A binder for this site must cover a patch of methionine, isoleucine and valine while also accommodating nearby histidines and charges of both signs. Burying nonpolar surface is generally favourable, but polar groups that lose their water need new partners. The target is a DUF2470 domain-containing protein from Cyanobacteriota, possibly a single domain of it.

Target sequence: MADPLTPAISDRICKHMNDDHAEAIALYARALGQQPEATAATMLRIDAQGMDLEAQVNGDTVPLRIAFDHELADSEDAHQTLIALVKQARASLTSA

Starting minibinder, 63 residues: GLSPKEKEALTDFLGHRIYEALKPIFFPILERLGRELGDPEYVLEVSSRINAAIYEALERALQ

Predicted structure:
Amino acid sequence: MADPLTPAISDRICKHMNDDHAEAIALYARALGQQPEATAATMLRIDAQGMDLEAQVNGDTVPLRIAFDHELADSEDAHQTLIALVKQARASLTSA
Amino acid sequence: GLSPKEKEALTDFLGHRIYEALKPIFFPILERLGRELGDPEYVLEVSSRINAAIYEALERALQ
């Protein structure tokens, strides 16, 4: 069952990602946010068009916006998109 | 009865606590399986579905 992306759903996704998947968020910042020196990042919100991150780059906090390649239909689409993006980010950093 | 806002708040409160209580049980298992399968995103894939399922069950229970 998939819910539309509301602020409450965004908060749940961000909390889960920040609590358990901090490495994935850092990968998003490095590969997709083009901050290769980012050591950490926090997911602030996710909406149908993209996600807002805050990356730690050499002691500075750098706000980032990562746009999705499609409009998210619901929370399941958000979940699948985040998985696809971490695979993309990891491949980008190891292959290129 | 509970208002929609009260149901949402209770769902968020309980969902987080249930997930955290279960995490010590399932997270090491998922990490092991991810390594055996050669899938570095396995933990993210499965833990995210577990988290969502808990919230969906709570929302249904509080209707």
């Amino acid at each position: 069952m998939a819910d539309p992306l509301t602020p409450a759903i965004s908060d749940r996704i961000c909390k889960h990602m920040n609590d358990d998947h901090a490495e994935a968020i850092a990968l998003y910042a490095r590969a997709l946010g083009q901050q290769p020196e980012a050591t950490a990042a926090t997911m602030l919100r996710i909406d149908a068009q993209g996600m807002d991150l805050e990356a730690q780059v050499n002691g500075d906090t750098v706000p980032l916006r990562i746009a999705f390649d499609h409009e998210l239909a619901d929370s399941e689409d958000a979940h699948q998109t985040l998985i696809a993006l971490v695979k993309q980010a990891r491949a980008s950093l190891t292959s290129a | 009865g509970l208002s929609p806002k009260e149901k949402e708040a209770l769902t968020d409160f309980l969902g987080h606590r249930i997930y955290e209580a279960l995490k010590p049980i399932f997270f090491p298992i998922l990490e092991r399986l991810g390594r055996e399968l050669g899938d570095p995103e396995y933990v993210l894939e499965v833990s995210s579905r577990i988290n969502a399922a808990i919230y969906e069950a709570l929302e249904r229970a509080l209707q």

The binder meets the target with two helices and the loop between them. All structures and binding effects here are model predictions, so experiments might show something different. Each mutant is made from, and compared with, the best design so far, called the reference.

## Mutant 1

Changing glutamate 45 to leucine and asparagine 51 to serine sharply decreases predicted affinity. On the binder's second helix, Glu45 lies against target Ile83 and pairs with Lys87, while Asn51 rests on target His16. The mutant has no reliable pose, so neither substitution can be singled out. The starting design remains the reference.

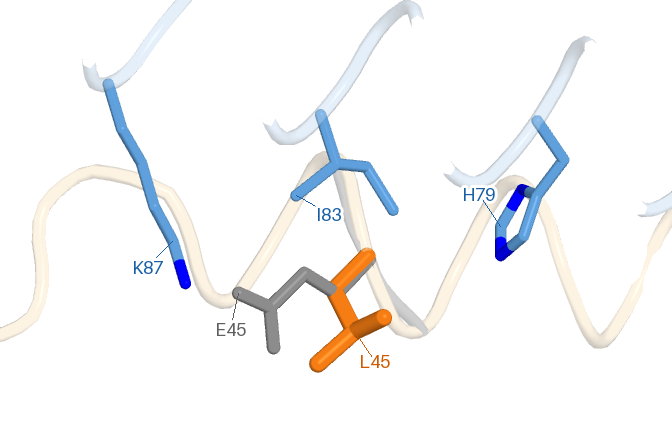
Glutamate 45 to leucine near target His79, Ile83 and Lys87, with the old side chain gray, the new one orange and target residues blue. In every panel, a dashed line is a polar contact in that particular model; the text goes by what most predictions agree on, which may be fewer bonds.

## Mutant 2

With glutamate 45 to threonine and glutamate 59 to lysine, the modelled interface deteriorates. Thr45 still touches target Ile83, but the salt bridges from position 45 to target Lys87 and from position 59 to target Arg12 disappear, which may explain the decline. Binder Asn51 also leaves target His16.

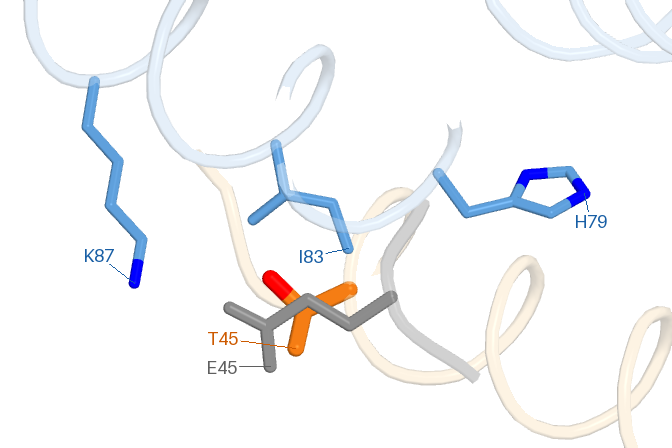
Glutamate 45 to threonine, with target His79, Ile83 and Lys87.

## Mutant 3

This mutant combines glutamate 41 to aspartate, leucine 44 to tyrosine and arginine 60 to glutamate, and predicted affinity decreases. In the reference, loop residue Glu41 pairs with target Arg90, Leu44 nestles among target Met17, His21, Ile83 and Val86, and Arg60 has no consistent partner. Tyrosine may be too bulky or polar for that pocket, though no dependable pose supports this.

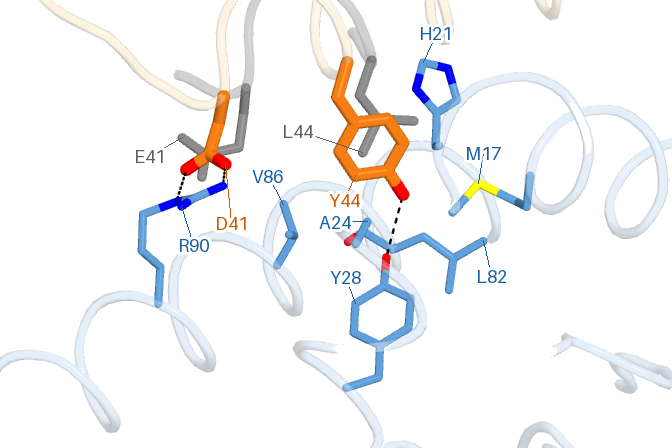
Leucine 44 to tyrosine and glutamate 41 to aspartate, near target Met17, His21, Val86 and Arg90.

## Mutant 4

Arginine 49 to glutamate, together with glutamate 59 to leucine, decreases predicted affinity. Binder Arg49 forms a salt bridge with target Glu76, whereas Glu49 only grazes target His79. Leu59 cannot replace the bridge to target Arg12, and Asn51 loses target His16. Giving up both charge pairs is a plausible cause.

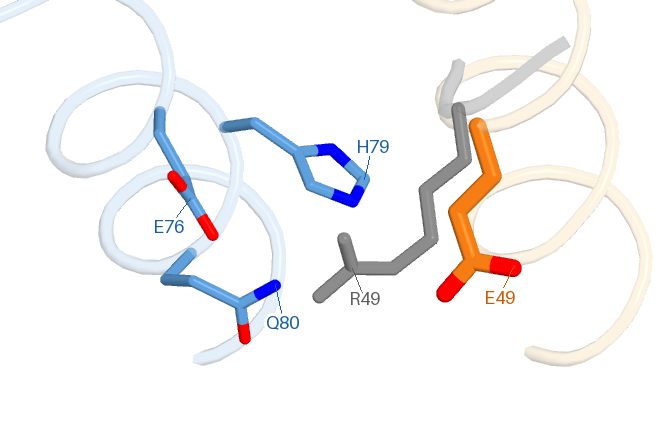
Arginine 49 to glutamate, beside target Glu76, His79 and Gln80.

## Mutant 5

After glutamate 8 to tryptophan, phenylalanine 27 to tyrosine and glutamate 56 to isoleucine, the modelled interface deteriorates. Trp8 lies across target Ala8 and Arg12, where Glu8 hardly reached Ala8. Tyr27 trades packing against target Asp20 for a hydrogen bond to its backbone, and Ile56 gains target Met1. These apparently useful contacts do not explain the result.

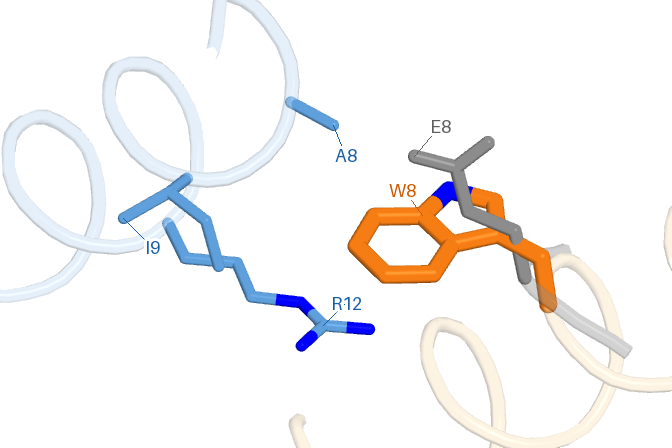
Glutamate 8 to tryptophan, with target Ala8, Ile9 and Arg12.

## Mutant 6

The substitutions are glutamate 41 to lysine, glutamate 45 to aspartate and glutamate 59 to lysine; predicted affinity decreases. The binder settles differently, with Lys41 pairing with target Glu37, Asp45 with target Arg30, and Lys59 unpartnered. Lysines facing target Arg90 and Arg12 probably make the original placement less attractive.

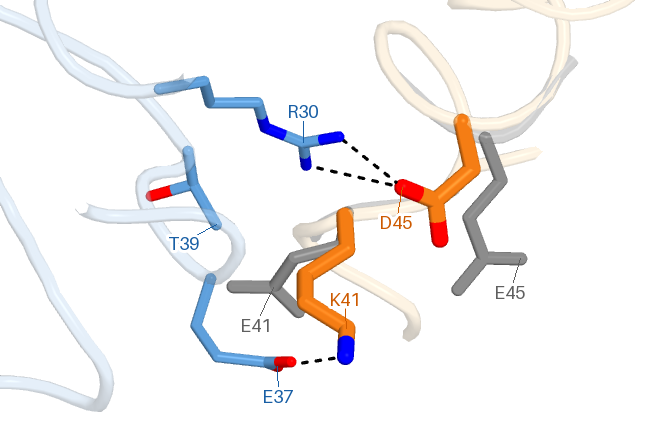
Glutamate 41 to lysine and glutamate 45 to aspartate near target Arg30, Glu37 and Thr39, with the old binder laid onto the new pose.

## Mutant 7

Changing glutamate 8 to phenylalanine and glutamate 41 to phenylalanine makes the modelled interface deteriorate severely, leaving no trustworthy pose. Glu8 has little contact to lose, but Glu41 touches target Val86 and Lys87 and pairs with Arg90. Removing the loop's acid is therefore the likelier cause, although it is not tested alone.

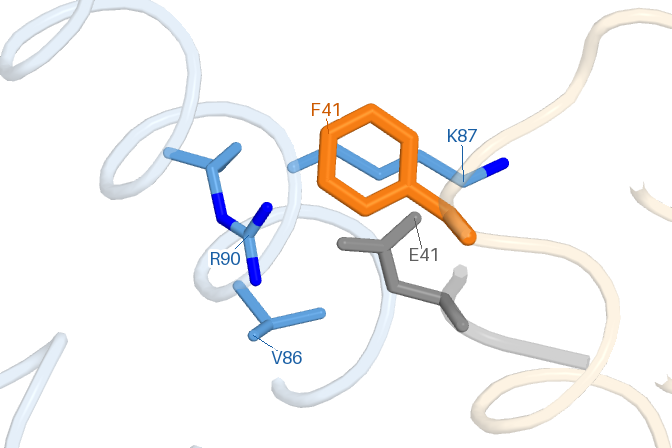
Glutamate 41 to phenylalanine, with target Val86, Lys87 and Arg90.

## Mutant 8

With serine 47 to histidine and arginine 49 to asparagine, predicted affinity decreases steeply. The reference's small Ser47 hydrogen bonds to target His21, where a ring may not fit, and neutral asparagine cannot reproduce the salt bridge to target Glu76. Both explanations are tentative because the mutant's placement is uncertain.

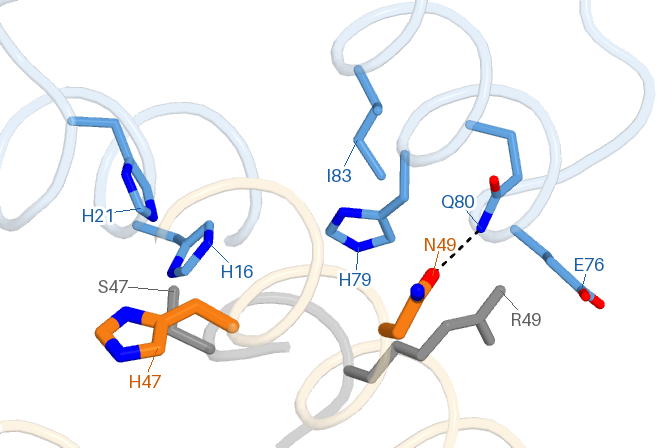
Serine 47 to histidine and arginine 49 to asparagine, near target His16, His21, Glu76 and His79.

## Mutant 9

Leucine 44 to methionine, tyrosine 55 to alanine and glutamate 56 to arginine together decrease predicted affinity. Methionine keeps position 44 nonpolar, and Glu56 has no regular target contact, but alanine removes the ring that leans on target Arg12. That loss could matter, though without a reliable pose the cause stays open.

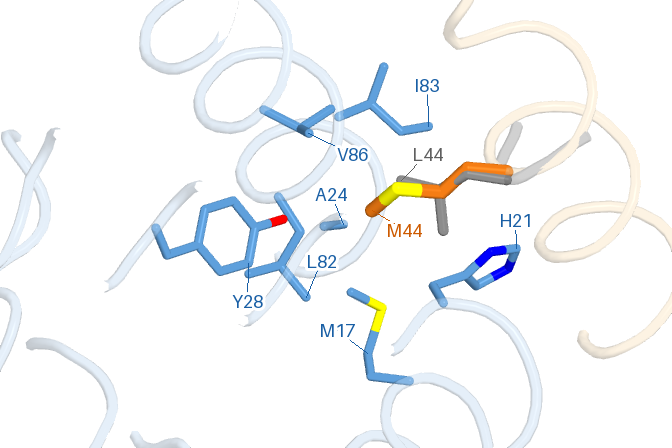
Leucine 44 to methionine, among target Met17, His21, Ala24, Leu82, Ile83 and Val86.

## Mutant 10

On changing arginine 49 to tryptophan and glutamate 59 to arginine, the modelled interface deteriorates. Arg59 finds a salt bridge with target Asp3, but the bridges to target Arg12 and Glu76 vanish, and Trp49 makes no lasting contact. Binder Tyr19 and Asn51 also lose target His16. The new pairing apparently cannot repay these losses.

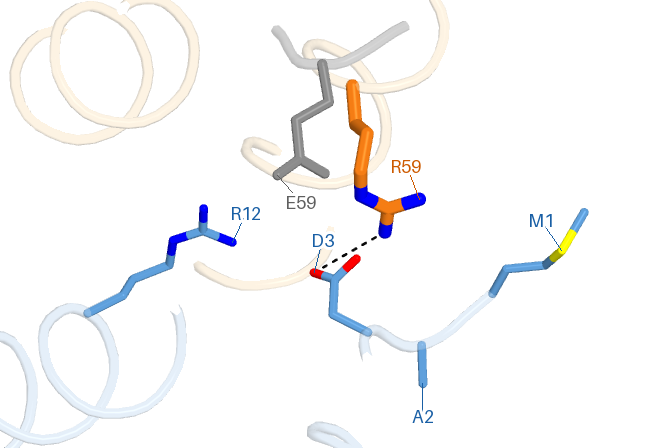
Glutamate 59 to arginine, with target Met1, Ala2, Asp3 and Arg12.

## Mutant 11

This mutant carries glutamate 41 to glutamine, leucine 44 to valine and glutamate 45 to aspartate, and predicted affinity decreases greatly. No convincing pose emerges. Glutamine removes the charge facing target Arg90, while the shorter valine and aspartate may fall short of their partners around target Ile83.

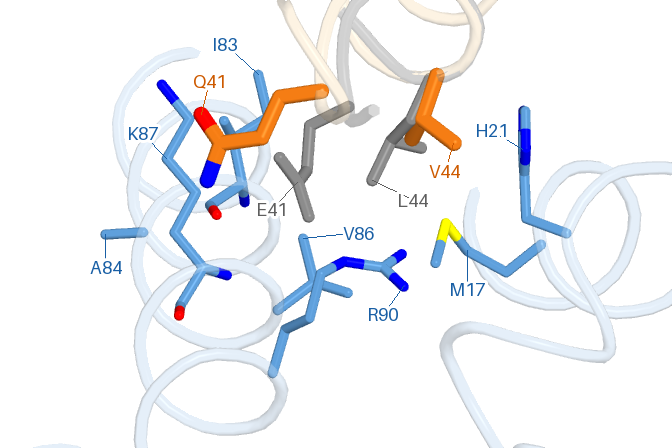
Leucine 44 to valine and glutamate 41 to glutamine, laid onto the reference pose near target Met17, Ile83, Val86 and Arg90.

## Mutant 12

With glutamate 41 to aspartate and leucine 44 to methionine, predicted affinity increases. Asp41 pairs with target Lys87 as well as Arg90, and binder Asp39 gains a bridge to the same lysine. Met44 keeps leucine's partners and adds target Ala24 and Leu82, suggesting that a longer, flexible chain fills the pocket better.

The substitutions share the credit, and this mutant becomes the reference. Each appears separately in mutant 3 or 9, a reminder that a poor combination can contain useful parts.

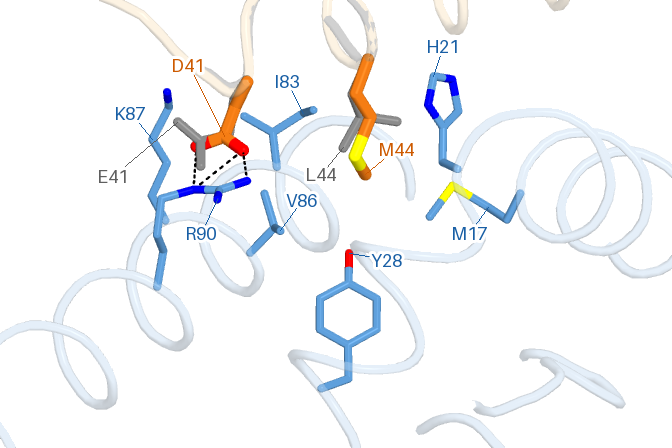
Leucine 44 to methionine and glutamate 41 to aspartate, with target Met17, His21, Ile83, Lys87 and Arg90.

## Mutant 13

Lysine 23 to arginine and aspartate 41 to tryptophan make the modelled interface deteriorate. Arg23 preserves the salt bridge to target Asp20. Trp41 spreads over target Leu27, Val86, Lys87 and Arg90 but offers no charge, while binder Asp39 loses target Lys87 and binder Pro40 loses target Arg90. Broad contact seems a poor replacement for charge pairing here.

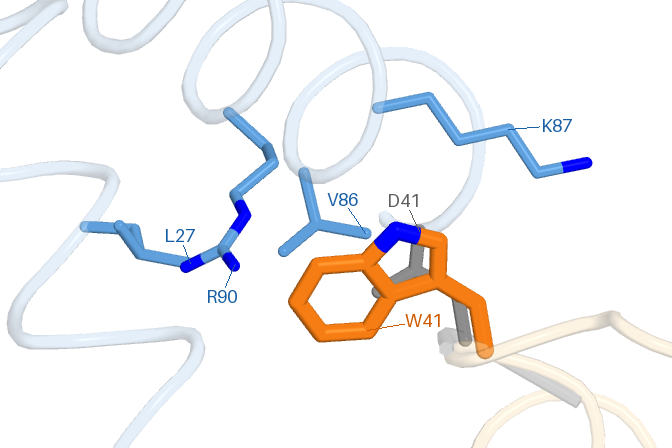
Aspartate 41 to tryptophan, with target Leu27, Val86, Lys87 and Arg90.

## Mutant 14

After glutamate 8 to glutamine and glutamate 59 to aspartate, the modelled interface improves. Gln8 only brushes target Ala8 and Arg12. Asp59 keeps the bridge to that arginine, although it sits near the like-charged target Asp3. The contacts give no clear reason for the gain. Both substitutions enter the reference.

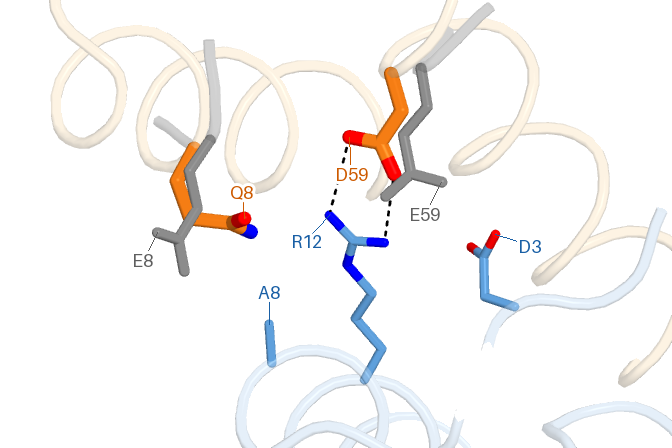
Glutamate 59 to aspartate and glutamate 8 to glutamine, near target Asp3, Ala8 and Arg12.

## Mutant 15

Changing arginine 49 to lysine and glutamate 56 to leucine decreases predicted affinity sharply. Arg49 pairs with target Glu76 and lies against His79, whereas Lys49 merely skims target Gln80. Leu56 removes an acid near target Asp3 but scarcely reaches Met1. Positive charge alone may be insufficient at position 49, where arginine offers more reach and a broad guanidinium group.

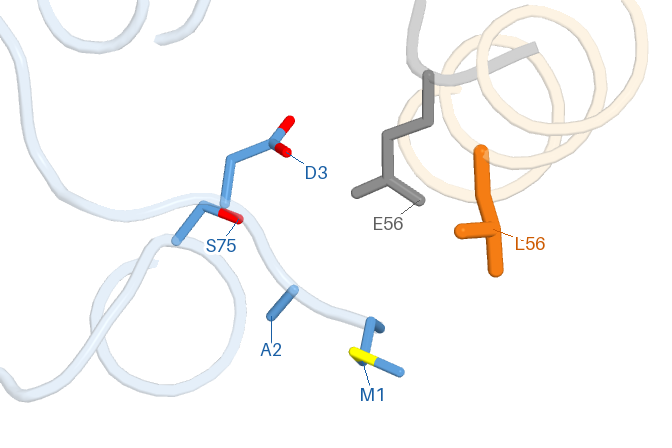
Glutamate 56 to leucine, with target Met1, Ala2, Asp3 and Ser75.

## Mutant 16

The substitutions are aspartate 41 to valine, methionine 44 to tyrosine and arginine 49 to histidine; the modelled interface deteriorates badly. The mutant cannot be placed reliably. It replaces charged partners of target Lys87, Arg90 and Glu76 and may crowd the pocket around target Met17, so any of the three could contribute.

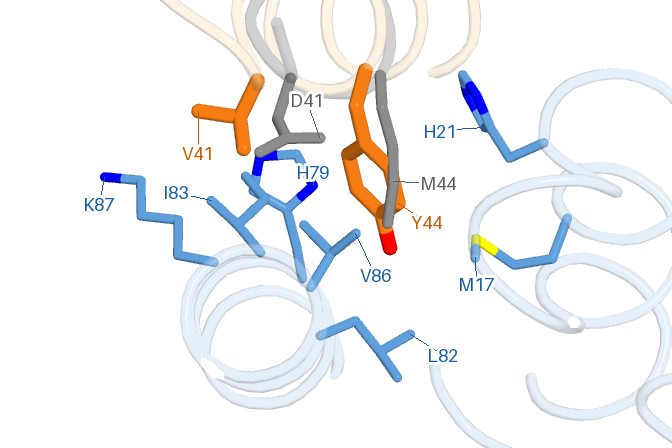
Methionine 44 to tyrosine and aspartate 41 to valine, near target Met17, His21, Ile83 and Lys87.

## Mutant 17

Phenylalanine 27 to tyrosine, arginine 35 to glutamate and glutamate 45 to leucine together increase predicted affinity. Leu45 rests against target His79 and Ile83, where Glu45 touched Ile83 and made a backbone hydrogen bond with His79. Tyr27 only grazes target Asp20 and His21, and position 35 has no stable contact before or after.

Elsewhere, binder Asp41 gains target Ile83, Ser47 gains a hydrogen bond to target His16, and Glu20 no longer sits near target Asp19. Binder Asp12 loses its bridge to target Arg12, and Lys23 its packing against target Asp20. Nonpolar contact at position 45 may help, but it is not isolated, and Leu45 and Tyr27 fare poorly in the different settings of mutants 1 and 5. All three substitutions are carried forward.

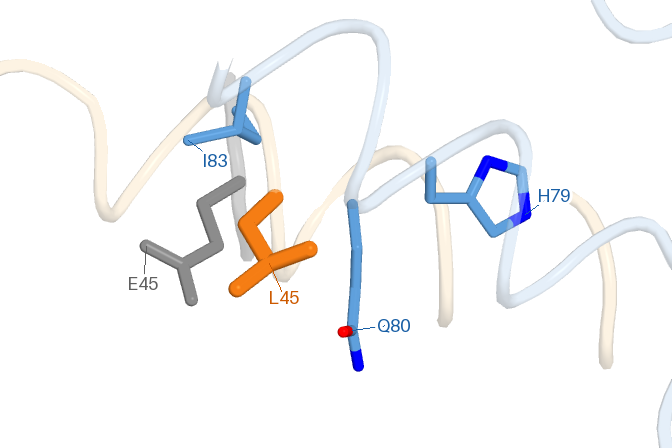
Glutamate 45 to leucine, with target His79, Gln80 and Ile83.

## Mutant 18

With aspartate 41 to glutamine and methionine 44 to asparagine, predicted affinity decreases greatly, and no dependable pose remains. Glutamine cannot keep the salt bridges to target Lys87 and Arg90, and a short, polar asparagine probably suits methionine's largely nonpolar pocket poorly. The reference stays unchanged.

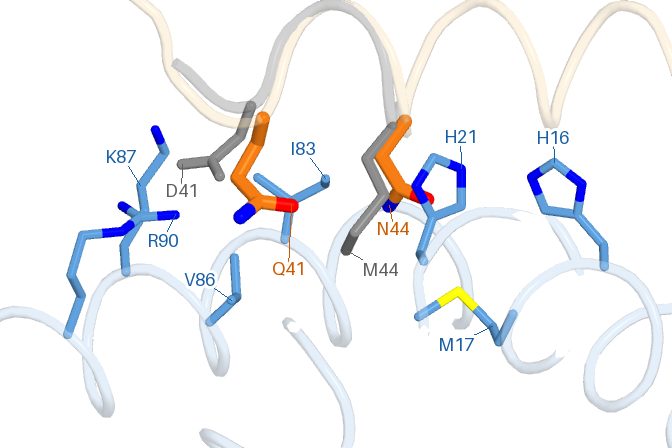
Methionine 44 to asparagine and aspartate 41 to glutamine, laid onto the reference pose near target Met17, Ile83, Lys87 and Arg90.

## What the target wants

Mutant 17 is the best design overall, with a confidently modelled interface that is greatly improved over the start. It carries Gln8, Tyr27, Glu35, Asp41, Met44, Leu45 and Asp59.

Final sequence: GLSPKEKQALTDFLGHRIYEALKPIFYPILERLGEELGDPDYVMLVSSRINAAIYEALDRALQ

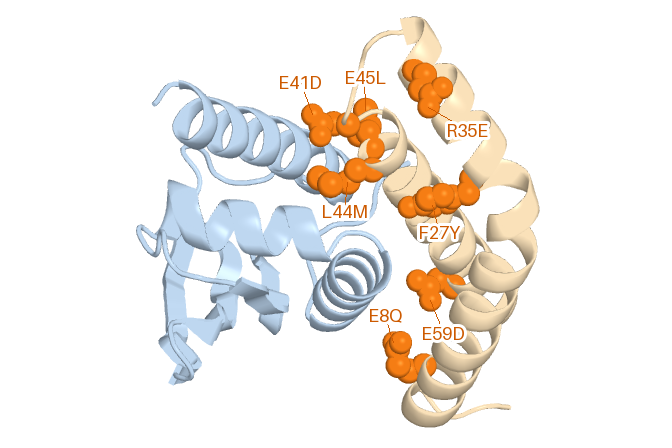
The final complex, with the target pale blue, the binder pale orange and side chains that differ from the start as orange spheres.

The predictions favour a nonpolar centre on the binder's second helix: flexible Met44 among target Met17, His21, Ala24, Leu82, Ile83 and Val86, with Leu45 beside target His79 and Ile83. Next to it, small polar Ser47 and Ser48 hydrogen bond to target His16, and Ser47 also to target His21. Binder Tyr19 and Asn51 rest against target His16, and Tyr55 against target Arg12.

Around this centre, the models favour matched charges: acids at binder positions 39 and 41 for the patch formed by target Lys87 and Arg90, arginine at 49 for target Glu76, an acid at 59 for target Arg12, and a base at 23 for target Asp20.

They disfavour designs that remove the acid at 41 or 59, replace Arg49, or put tyrosine, valine or asparagine at 44, and added aromatic contact at the edge is no guarantee of improvement. Because every mutant combines substitutions, these preferences are inferred from recurring patterns.